Student: This site on chorismate mutase from Micromonosporaceae mixes exposed hydrophobic side chains with charged ones, across helices and a loop. How does a binder cover the greasy parts without stranding the charges?

Tutor: We can examine that one replacement at a time. Every verdict on binding comes from a prediction of the interface, so structures and outcomes alike are computed, not measured.

Student: The target sequence is: MTTGVTALPPEKFAPDPAGGPCDPLDDLLITLLIDRTLRARDHHAARCEAGLPARKMAWEYAMVKRYAARLGPNGAEIARAVLALAHSGESLPPAA

The starting binder, a nanobody, is: QVQLVESGGRLVQTGGSLRLSCAASGDIGKIDEMGWFRQAPGKEREFVAAIDSDGSNPYYADSVAGRFTISRDNAKNTVALQMNSLKPEDTAIYYCAADTSPGGFPLDFYWGQGTQVTVSS

Folding the sequences together gives this model.
Amino acid sequence: MTTGVTALPPEKFAPDPAGGPCDPLDDLLITLLIDRTLRARDHHAARCEAGLPARKMAWEYAMVKRYAARLGPNGAEIARAVLALAHSGESLPPAA
Amino acid sequence: QVQLVESGGRLVQTGGSLRLSCAASGDIGKIDEMGWFRQAPGKEREFVAAIDSDGSNPYYADSVAGRFTISRDNAKNTVALQMNSLKPEDTAIYYCAADTSPGGFPLDFYWGQGTQVTVSS
């Protein structure tokens, strides 16, 4: 038994660090999402300029299935969000 | 909301022909690409054919290229799949699918209920 049983040490209830433990991985993920989005938008623009559709259902469906096969049903939702990001008209910050 | 209703699926013999149709209704102004997918028993749903909004750019899975023809009638808001030289491997439930204009939510395709095509030996 500890001799100095006191209130729980401050460090046990200290505030968590400003960042979470996965912040570096989330930074990498965000960087890849930006790069993928810019590449997809460049490809879509080139197709539109050539008079072709910007999107192809076959490619998008295959991508969603690939994510789901590796990540499960939540992977399909992630894939669809990645596609929505690529298709939005909103500006992105410049790549770092 | 968009609703898709397929029709035309039936039993045909190998080498035969069949035409499927899909009628779109509801908020059809946001539909971009329309197409067909199929699912055979015990297999995953797979792409068959699709066509863009003005009907100018059809494309096909390798397994059906040269045998199937997709067409779109924007006046009737329908898409059709002409299937020729049918094989037993073409036996499946055929689903109509529609995608929205770029940047849209929700993120999934709109799907029909499916129509059964059975190709007998």
């Amino acid at each position: 038994m500890t001799t100095g049983v006191t209130a729980l040490p401050p460090e046990k209830f200290a505030p968590d660090p400003a960042g979470g433990p996965c912040d570096p991985l989330d930074d990498l993920l965000i960087t890849l999402l930006i790069d993928r989005t810019l590449r997809a938008r460049d490809h879509h623009a080139a197709r539109c300029e050539a008079g072709l559709p910007a999107r192809k259902m076959a490619w998008e469906y295959a991508m969603v299935k690939r994510y789901a096969a590796r990540l499960g049903p939540n992977g399909a939702e992630i894939a669809r969000a990645v596609l929505a990001l690529a298709h939005s008209g909103e500006s992105l910050p410049p790549a770092a | 909301q968009v609703q898709l209703v397929e029709s035309g699926g039936r039993l045909v013999q190998t080498g035969g022909s069949l035409r499927l149709s899909c009628a779109a209704s509801g908020d059809i102004g946001k539909i971009d690409e329309m197409g067909w997918f199929r699912q055979a028993p015990g297999k995953e749903r797979e792409f068959v054919a699709a066509i863009d909004s003005d009907g100018s750019n059809p494309y096909y899975a390798d397994s059906v290229a040269g045998r199937f023809t997709i067409s779109r009638d924007n006046a009737k808001n329908t898409v059709a799949l002409q299937m020729n030289s049918l094989k037993p491997e073409d036996t499946a439930i055929y689903y109509c699918a529609a995608d929205t204009s770029p940047g849209g939510f929700p993120l999934d395709f709109y799907w029909g209920q499916g129509t059964q095509v059975t190709v007998s030996s």

Tutor: Numbering runs sequentially along each chain, without an antibody scheme. The binder's framework lies against the target's Met57 and Tyr61, while its three binding loops, CDR1 to CDR3, reach over the surrounding surface.

Student: The first trial is T100D in CDR3, where the backbone of Thr100 hydrogen bonds to target Arg55. Is this variant expected to bind worse?

Tutor: No, about equally, so the starting design remains the current lead. Asp100 makes no steady contact, which suggests that an acid near an arginine does not automatically pair with it.

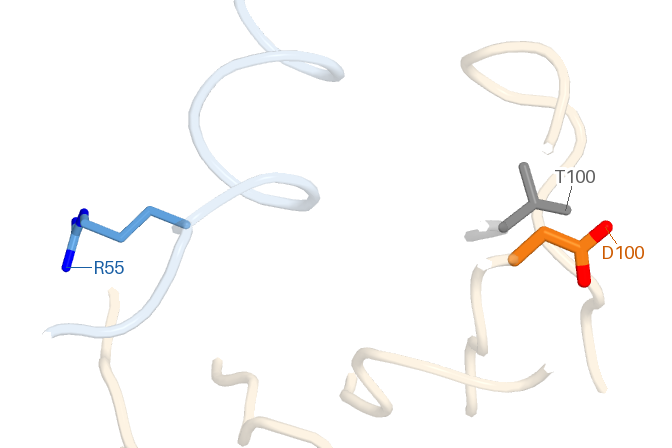
T100D beside target Arg55, with the old side chain in gray, the new one in orange and target residues in blue. Each close-up shows one of several predicted models, with close polar atoms joined by dashes; a bond that most other predictions lack is treated as absent in the text.

Student: In CDR2, Asp52 rests against target Pro53. Is the D52K variant predicted to bind more strongly?

Tutor: No, it appears comparable and is not kept. Lys52 finds no lasting partner, and binder Glu33 stops packing against target Lys56. Those contacts seem to contribute little here.

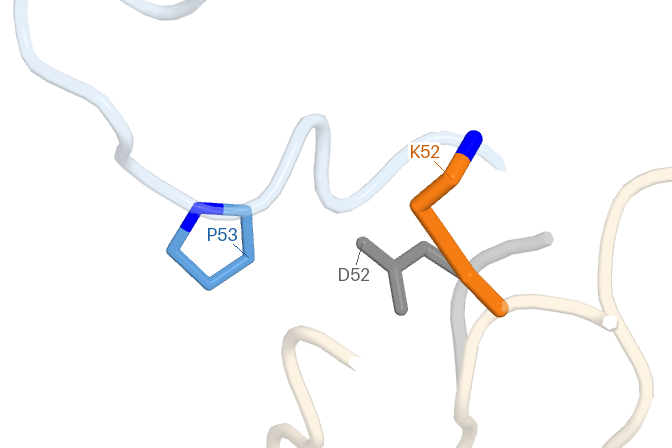
D52K beside target Pro53.

Student: Asp108 in CDR3 lies against target Arg80 and forms a salt bridge with it. Would swapping the current lead for D108Y improve our hit?

Tutor: No, it is a predicted setback. Tyr108 still touches Arg80 but cannot pair with its charge, and binder Leu107 moves from target Arg80 to Leu83. Either the lost charge or the added bulk could be responsible.

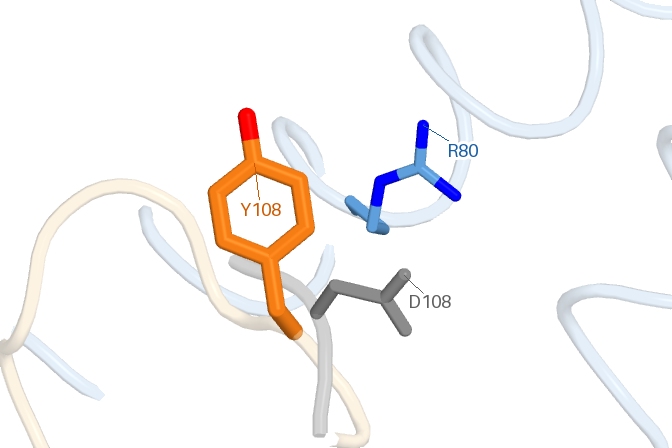
D108Y beside target Arg80.

Student: Tyr59 in CDR2 touches target Lys56 and Ala58 and hydrogen bonds to the backbone of Met57 and Ala58. Is Y59W expected to bind worse?

Tutor: Yes, worse. The new tryptophan only grazes the target's own Trp59, and binder Arg45 and Phe109 lose their packing against target Tyr61. Tryptophan lacks the hydroxyl that probably fastens tyrosine to the target backbone.

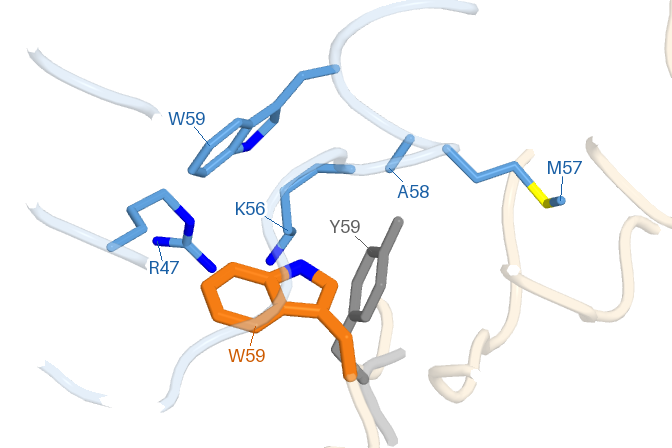
Y59W with target Arg47, Lys56, Met57, Ala58 and Trp59.

Student: D108T again replaces the aspartate paired with target Arg80. Is it predicted to bind more strongly?

Tutor: No, it appears comparable, and Asp108 stays. Thr108 has no steady contact, and binder Leu107 shifts just as it does with tyrosine. The salt bridge therefore looks dispensable, leaving the bulky ring as the likelier problem in D108Y.

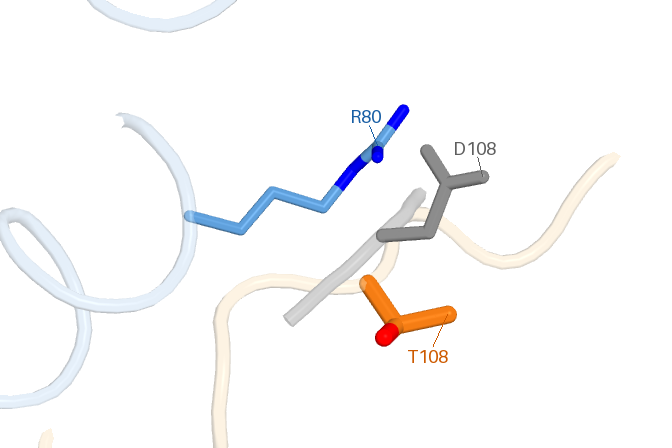
D108T beside target Arg80.

Student: Gly103 in CDR3 only brushes target His87. Would moving to G103R improve our hit?

Tutor: Yes, it is a predicted improvement and becomes the current lead. Arg103 forms a salt bridge with target Glu60 and lies against Leu83 and Ala84. Arginine offers both a charged tip and a hydrocarbon stem, which apparently outweigh its nearness to the target's positive Arg55 and the loss of binder Phe105's contact with Ala84.

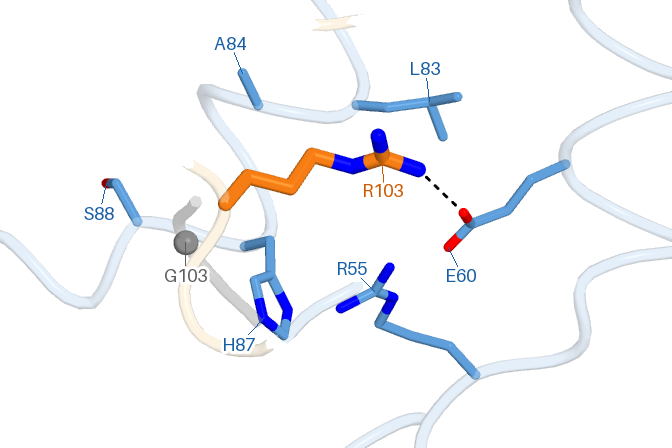
G103R with target Arg55, Glu60, Leu83, Ala84, His87 and Ser88.

Student: On that design, T100Q replaces the threonine whose backbone bonds to target Arg55. Should we expect worse binding?

Tutor: No, about the same, so Thr100 stays. Gln100 keeps the backbone bond. Together with T100D, this suggests that the side chain here matters little.

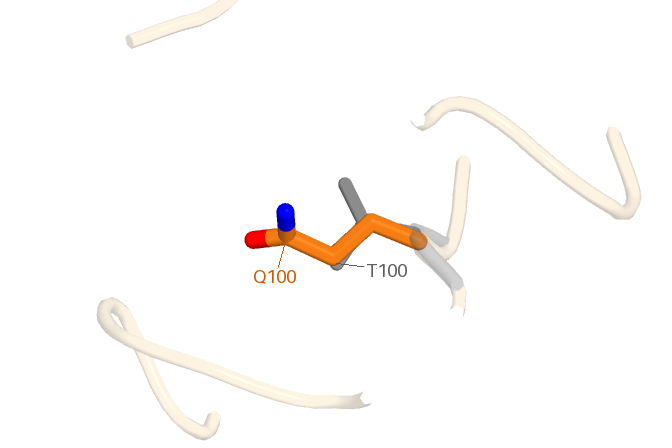
T100Q, with no target residue close enough to be drawn.

Student: Y59I replaces the tyrosine bonded to the backbone of target Met57 and Ala58. Is stronger binding predicted?

Tutor: No, it appears to bind more weakly. Ile59 touches target Arg55 instead, the binder shifts, and its Arg103 loses target Glu60. New contacts, including a salt bridge from binder Glu46 to target Lys65, seem unable to make up for the tyrosine's hydrogen bonds.

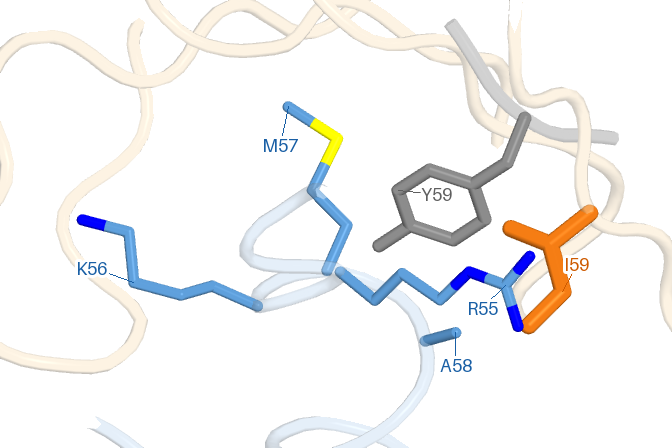
Y59I with target Arg55, Lys56, Met57 and Ala58.

Student: Ser101 in CDR3 lightly touches target Arg55 and His87. Would S101D be a step up from the current lead?

Tutor: No, the prediction is a setback. Asp101 merely grazes target Lys56. Binder Asp99 gains a salt bridge to that lysine, but binder Arg103 and Leu107 lose target Glu60 and Arg80, respectively. The extra charge may rearrange the loop unfavorably.

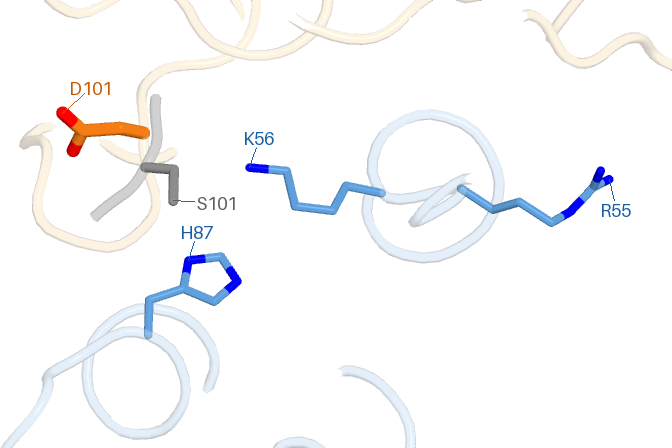
S101D with target Arg55, Lys56 and His87.

Student: Asp99 in CDR3 pairs with target Arg55 but also sits near the like charge of Glu60. Is D99G expected to bind worse?

Tutor: Yes, worse. Gly99 hardly reaches target Met57, though binder Leu107 picks up target Leu83. Losing the salt bridge probably costs more than relieving the repulsion saves, and glycine may also loosen the loop.

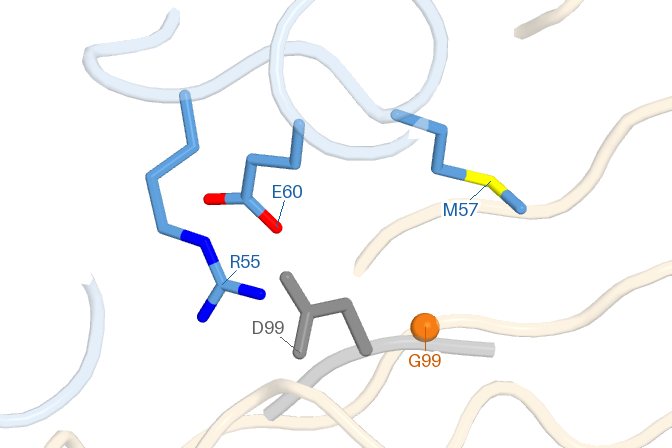
D99G with target Arg55, Met57 and Glu60.

Student: Y59W comes up again, now with Arg103 present and Tyr59 still bonded to the target backbone. Is it predicted to bind more strongly in this setting?

Tutor: No, again more weakly. The tryptophan now settles against target Arg55 and Trp59, but the binder shifts and the backbone bonds from this position are gone. A larger ring seems a poor substitute for them.

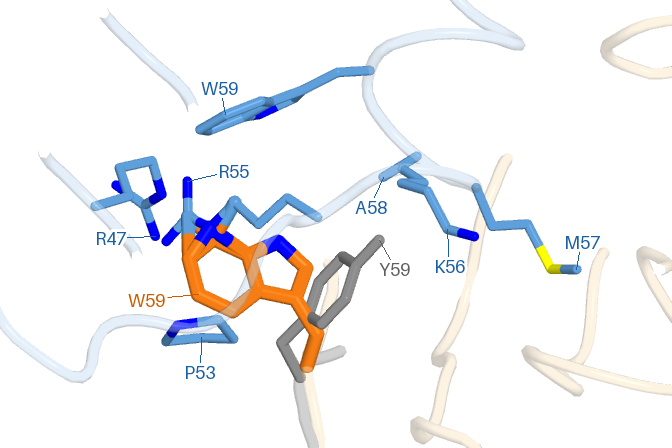
Y59W with target Arg47, Pro53, Arg55, Lys56, Met57, Ala58 and Trp59.

Student: Asn57 in CDR2 sits against target Pro53. Would trading the current lead for N57L improve our hit?

Tutor: Yes, an improvement is predicted, and N57L is carried forward with G103R. Leu57 covers target Gly51 as well as Pro53, a patch that plausibly suits a nonpolar side chain better than an amide. Binder Glu33 also gains hydrogen bonds to the backbone of target Arg55 and Lys56, and binder Asp99 pairs with that lysine, so some benefit may be indirect.

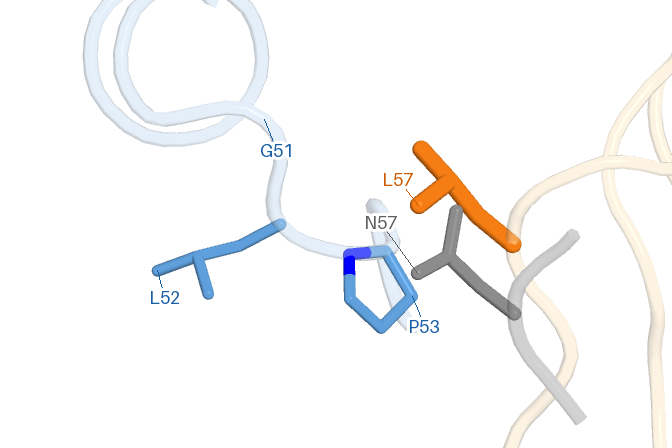
N57L with target Gly51, Leu52 and Pro53.

Student: Leu107 in CDR3 now contacts target Arg80 and Ala81. Is L107A expected to bind worse?

Tutor: No, better, and it becomes the current lead. Ala107 rests against target Glu60, and its backbone hydrogen bonds to Arg80. Binder Ser101 gains bonds to target Lys56 and binder Pro106 reaches target Leu83, while binder Asp108 lets go of Arg80. The smaller side chain may allow the loop to seat more snugly.

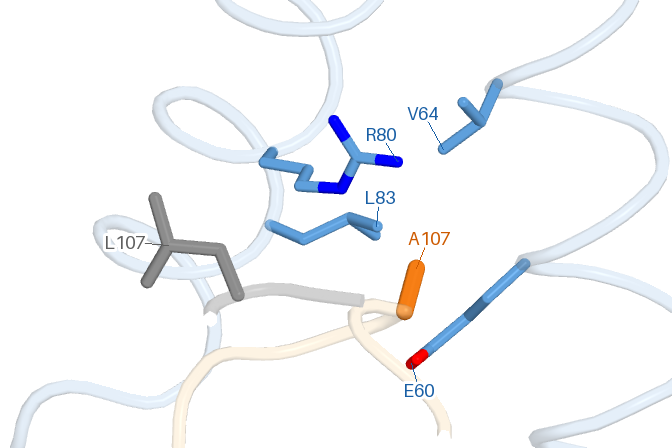
L107A, with the old binder laid onto the new pose, beside target Glu60, Val64, Arg80 and Leu83.

Student: Glu33 in CDR1 bonds to the backbone of target Arg55, Lys56 and Met57, and packs against the latter two. Is E33D predicted to bind more strongly?

Tutor: No, it appears comparable, so Glu33 stays. The shorter Asp33 keeps the packing but loses the hydrogen bonds. Gains elsewhere, such as binder Phe47 meeting target Met57, may compensate.

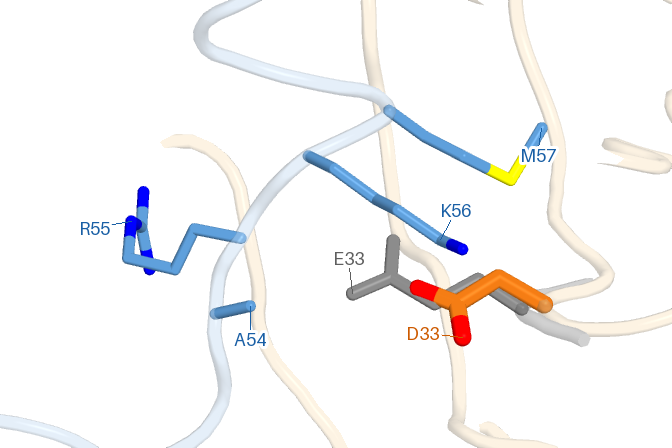
E33D with target Ala54, Arg55, Lys56 and Met57.

Student: Ala50 in CDR2 touches target Met57. Would switching to A50L improve our hit?

Tutor: No, it is a large predicted setback. Leu50 touches both Met57 and Ala58, but binder Phe37 loses target Met57 and binder Glu44 loses its salt bridge to target Lys65. Leucine probably crowds the space that the methionine occupies.

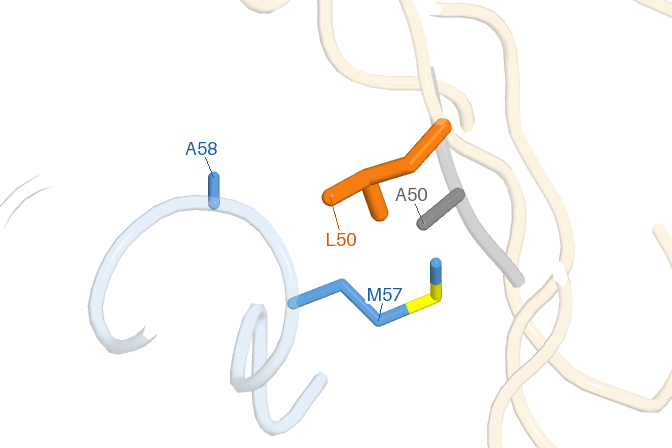
A50L with target Met57 and Ala58.

Student: A50N puts a polar side chain at that same contact with target Met57. Is it expected to bind worse than the current lead?

Tutor: Yes, far worse. Asn50 still touches the methionine, but binder Phe37 again loses it, and binder Glu33 drops two bonds to the target backbone. Since greasy and polar replacements both suffer, size is the likely cause.

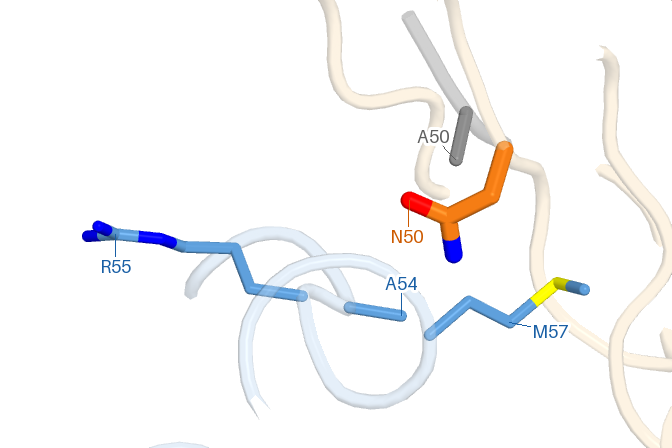
A50N with target Ala54, Arg55 and Met57.

Student: Binder Leu57 covers target Gly51 and Pro53. Is the L57D variant predicted to bind more strongly?

Tutor: No, it appears to bind far more weakly. Asp57 keeps only Pro53, and binder Glu33 loses the bonds that arrive with leucine. With leucine also favored over asparagine, this patch seems to prefer nonpolar cover, and a carboxylate is costly to pull away from water.

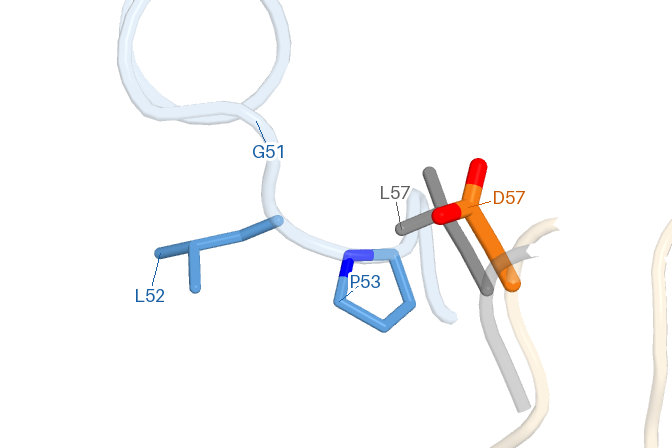
L57D with target Gly51, Leu52 and Pro53.

Student: Binder Tyr59 now touches target Pro53, Arg55 and Ala58, and bonds to the backbone of Lys56, Met57 and Ala58. Would Y59L improve on the current lead?

Tutor: No, a large setback is predicted. Leu59 only skims Ala58, binder Ser101 loses its bonds to target Lys56, and binder Glu33 loses its bond to target Arg55. Like isoleucine and tryptophan, leucine presumably cannot stand in for a ring tipped with a hydroxyl.

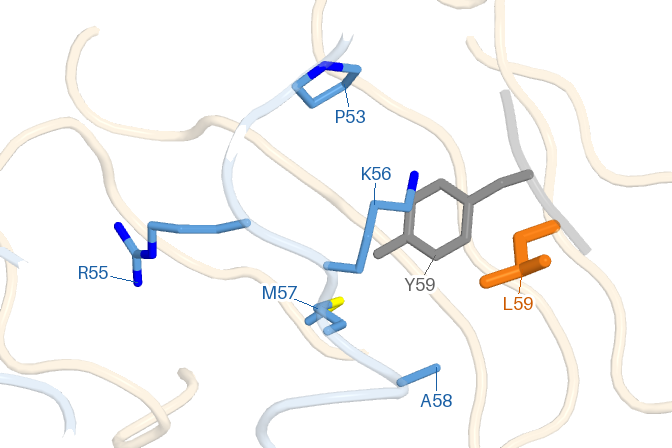
Y59L with target Pro53, Arg55, Lys56, Met57 and Ala58.

Student: Which design comes out best overall?

Tutor: The one carrying G103R, N57L and L107A. It is predicted to bind far better than the start, with a confidently modelled interface. Its sequence is: QVQLVESGGRLVQTGGSLRLSCAASGDIGKIDEMGWFRQAPGKEREFVAAIDSDGSLPYYADSVAGRFTISRDNAKNTVALQMNSLKPEDTAIYYCAADTSPRGFPADFYWGQGTQVTVSS

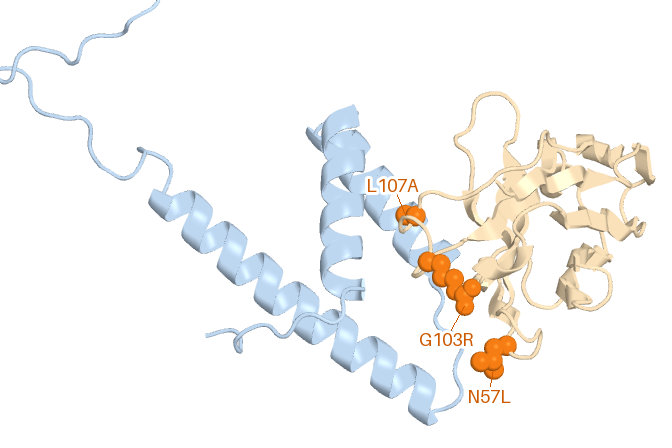
The whole final complex, with the target in pale blue, the binder in pale orange and the side chains that differ from the start as orange spheres.

Student: So what does this target want from a binder?

Tutor: The predictions favor an aromatic bed for target Met57 and Tyr61, supplied by binder Phe37, Phe109 and Trp111, although no trial varies those. Beside it, they favor a small Ala50 that leaves room for the methionine, Tyr59 bonded to the target backbone, and a nonpolar Leu57 over target Gly51 and Pro53. Either acid serves at binder position 33.

In CDR3 they favor an acidic Asp99 near target Arg55 and Lys56, serine over aspartate at 101, a small Ala107, and arginine over glycine at 103. That arginine has no steady contact in the final model, so the contacts leave its role there unexplained. Binder positions 52 and 100 tolerate the replacements tried, and the salt bridge from 108 appears optional.

The predictions argue against enlarging binder position 50, replacing Tyr59, stripping away Asp99, putting an acid at 57 or 101, or placing a bulky ring at 108.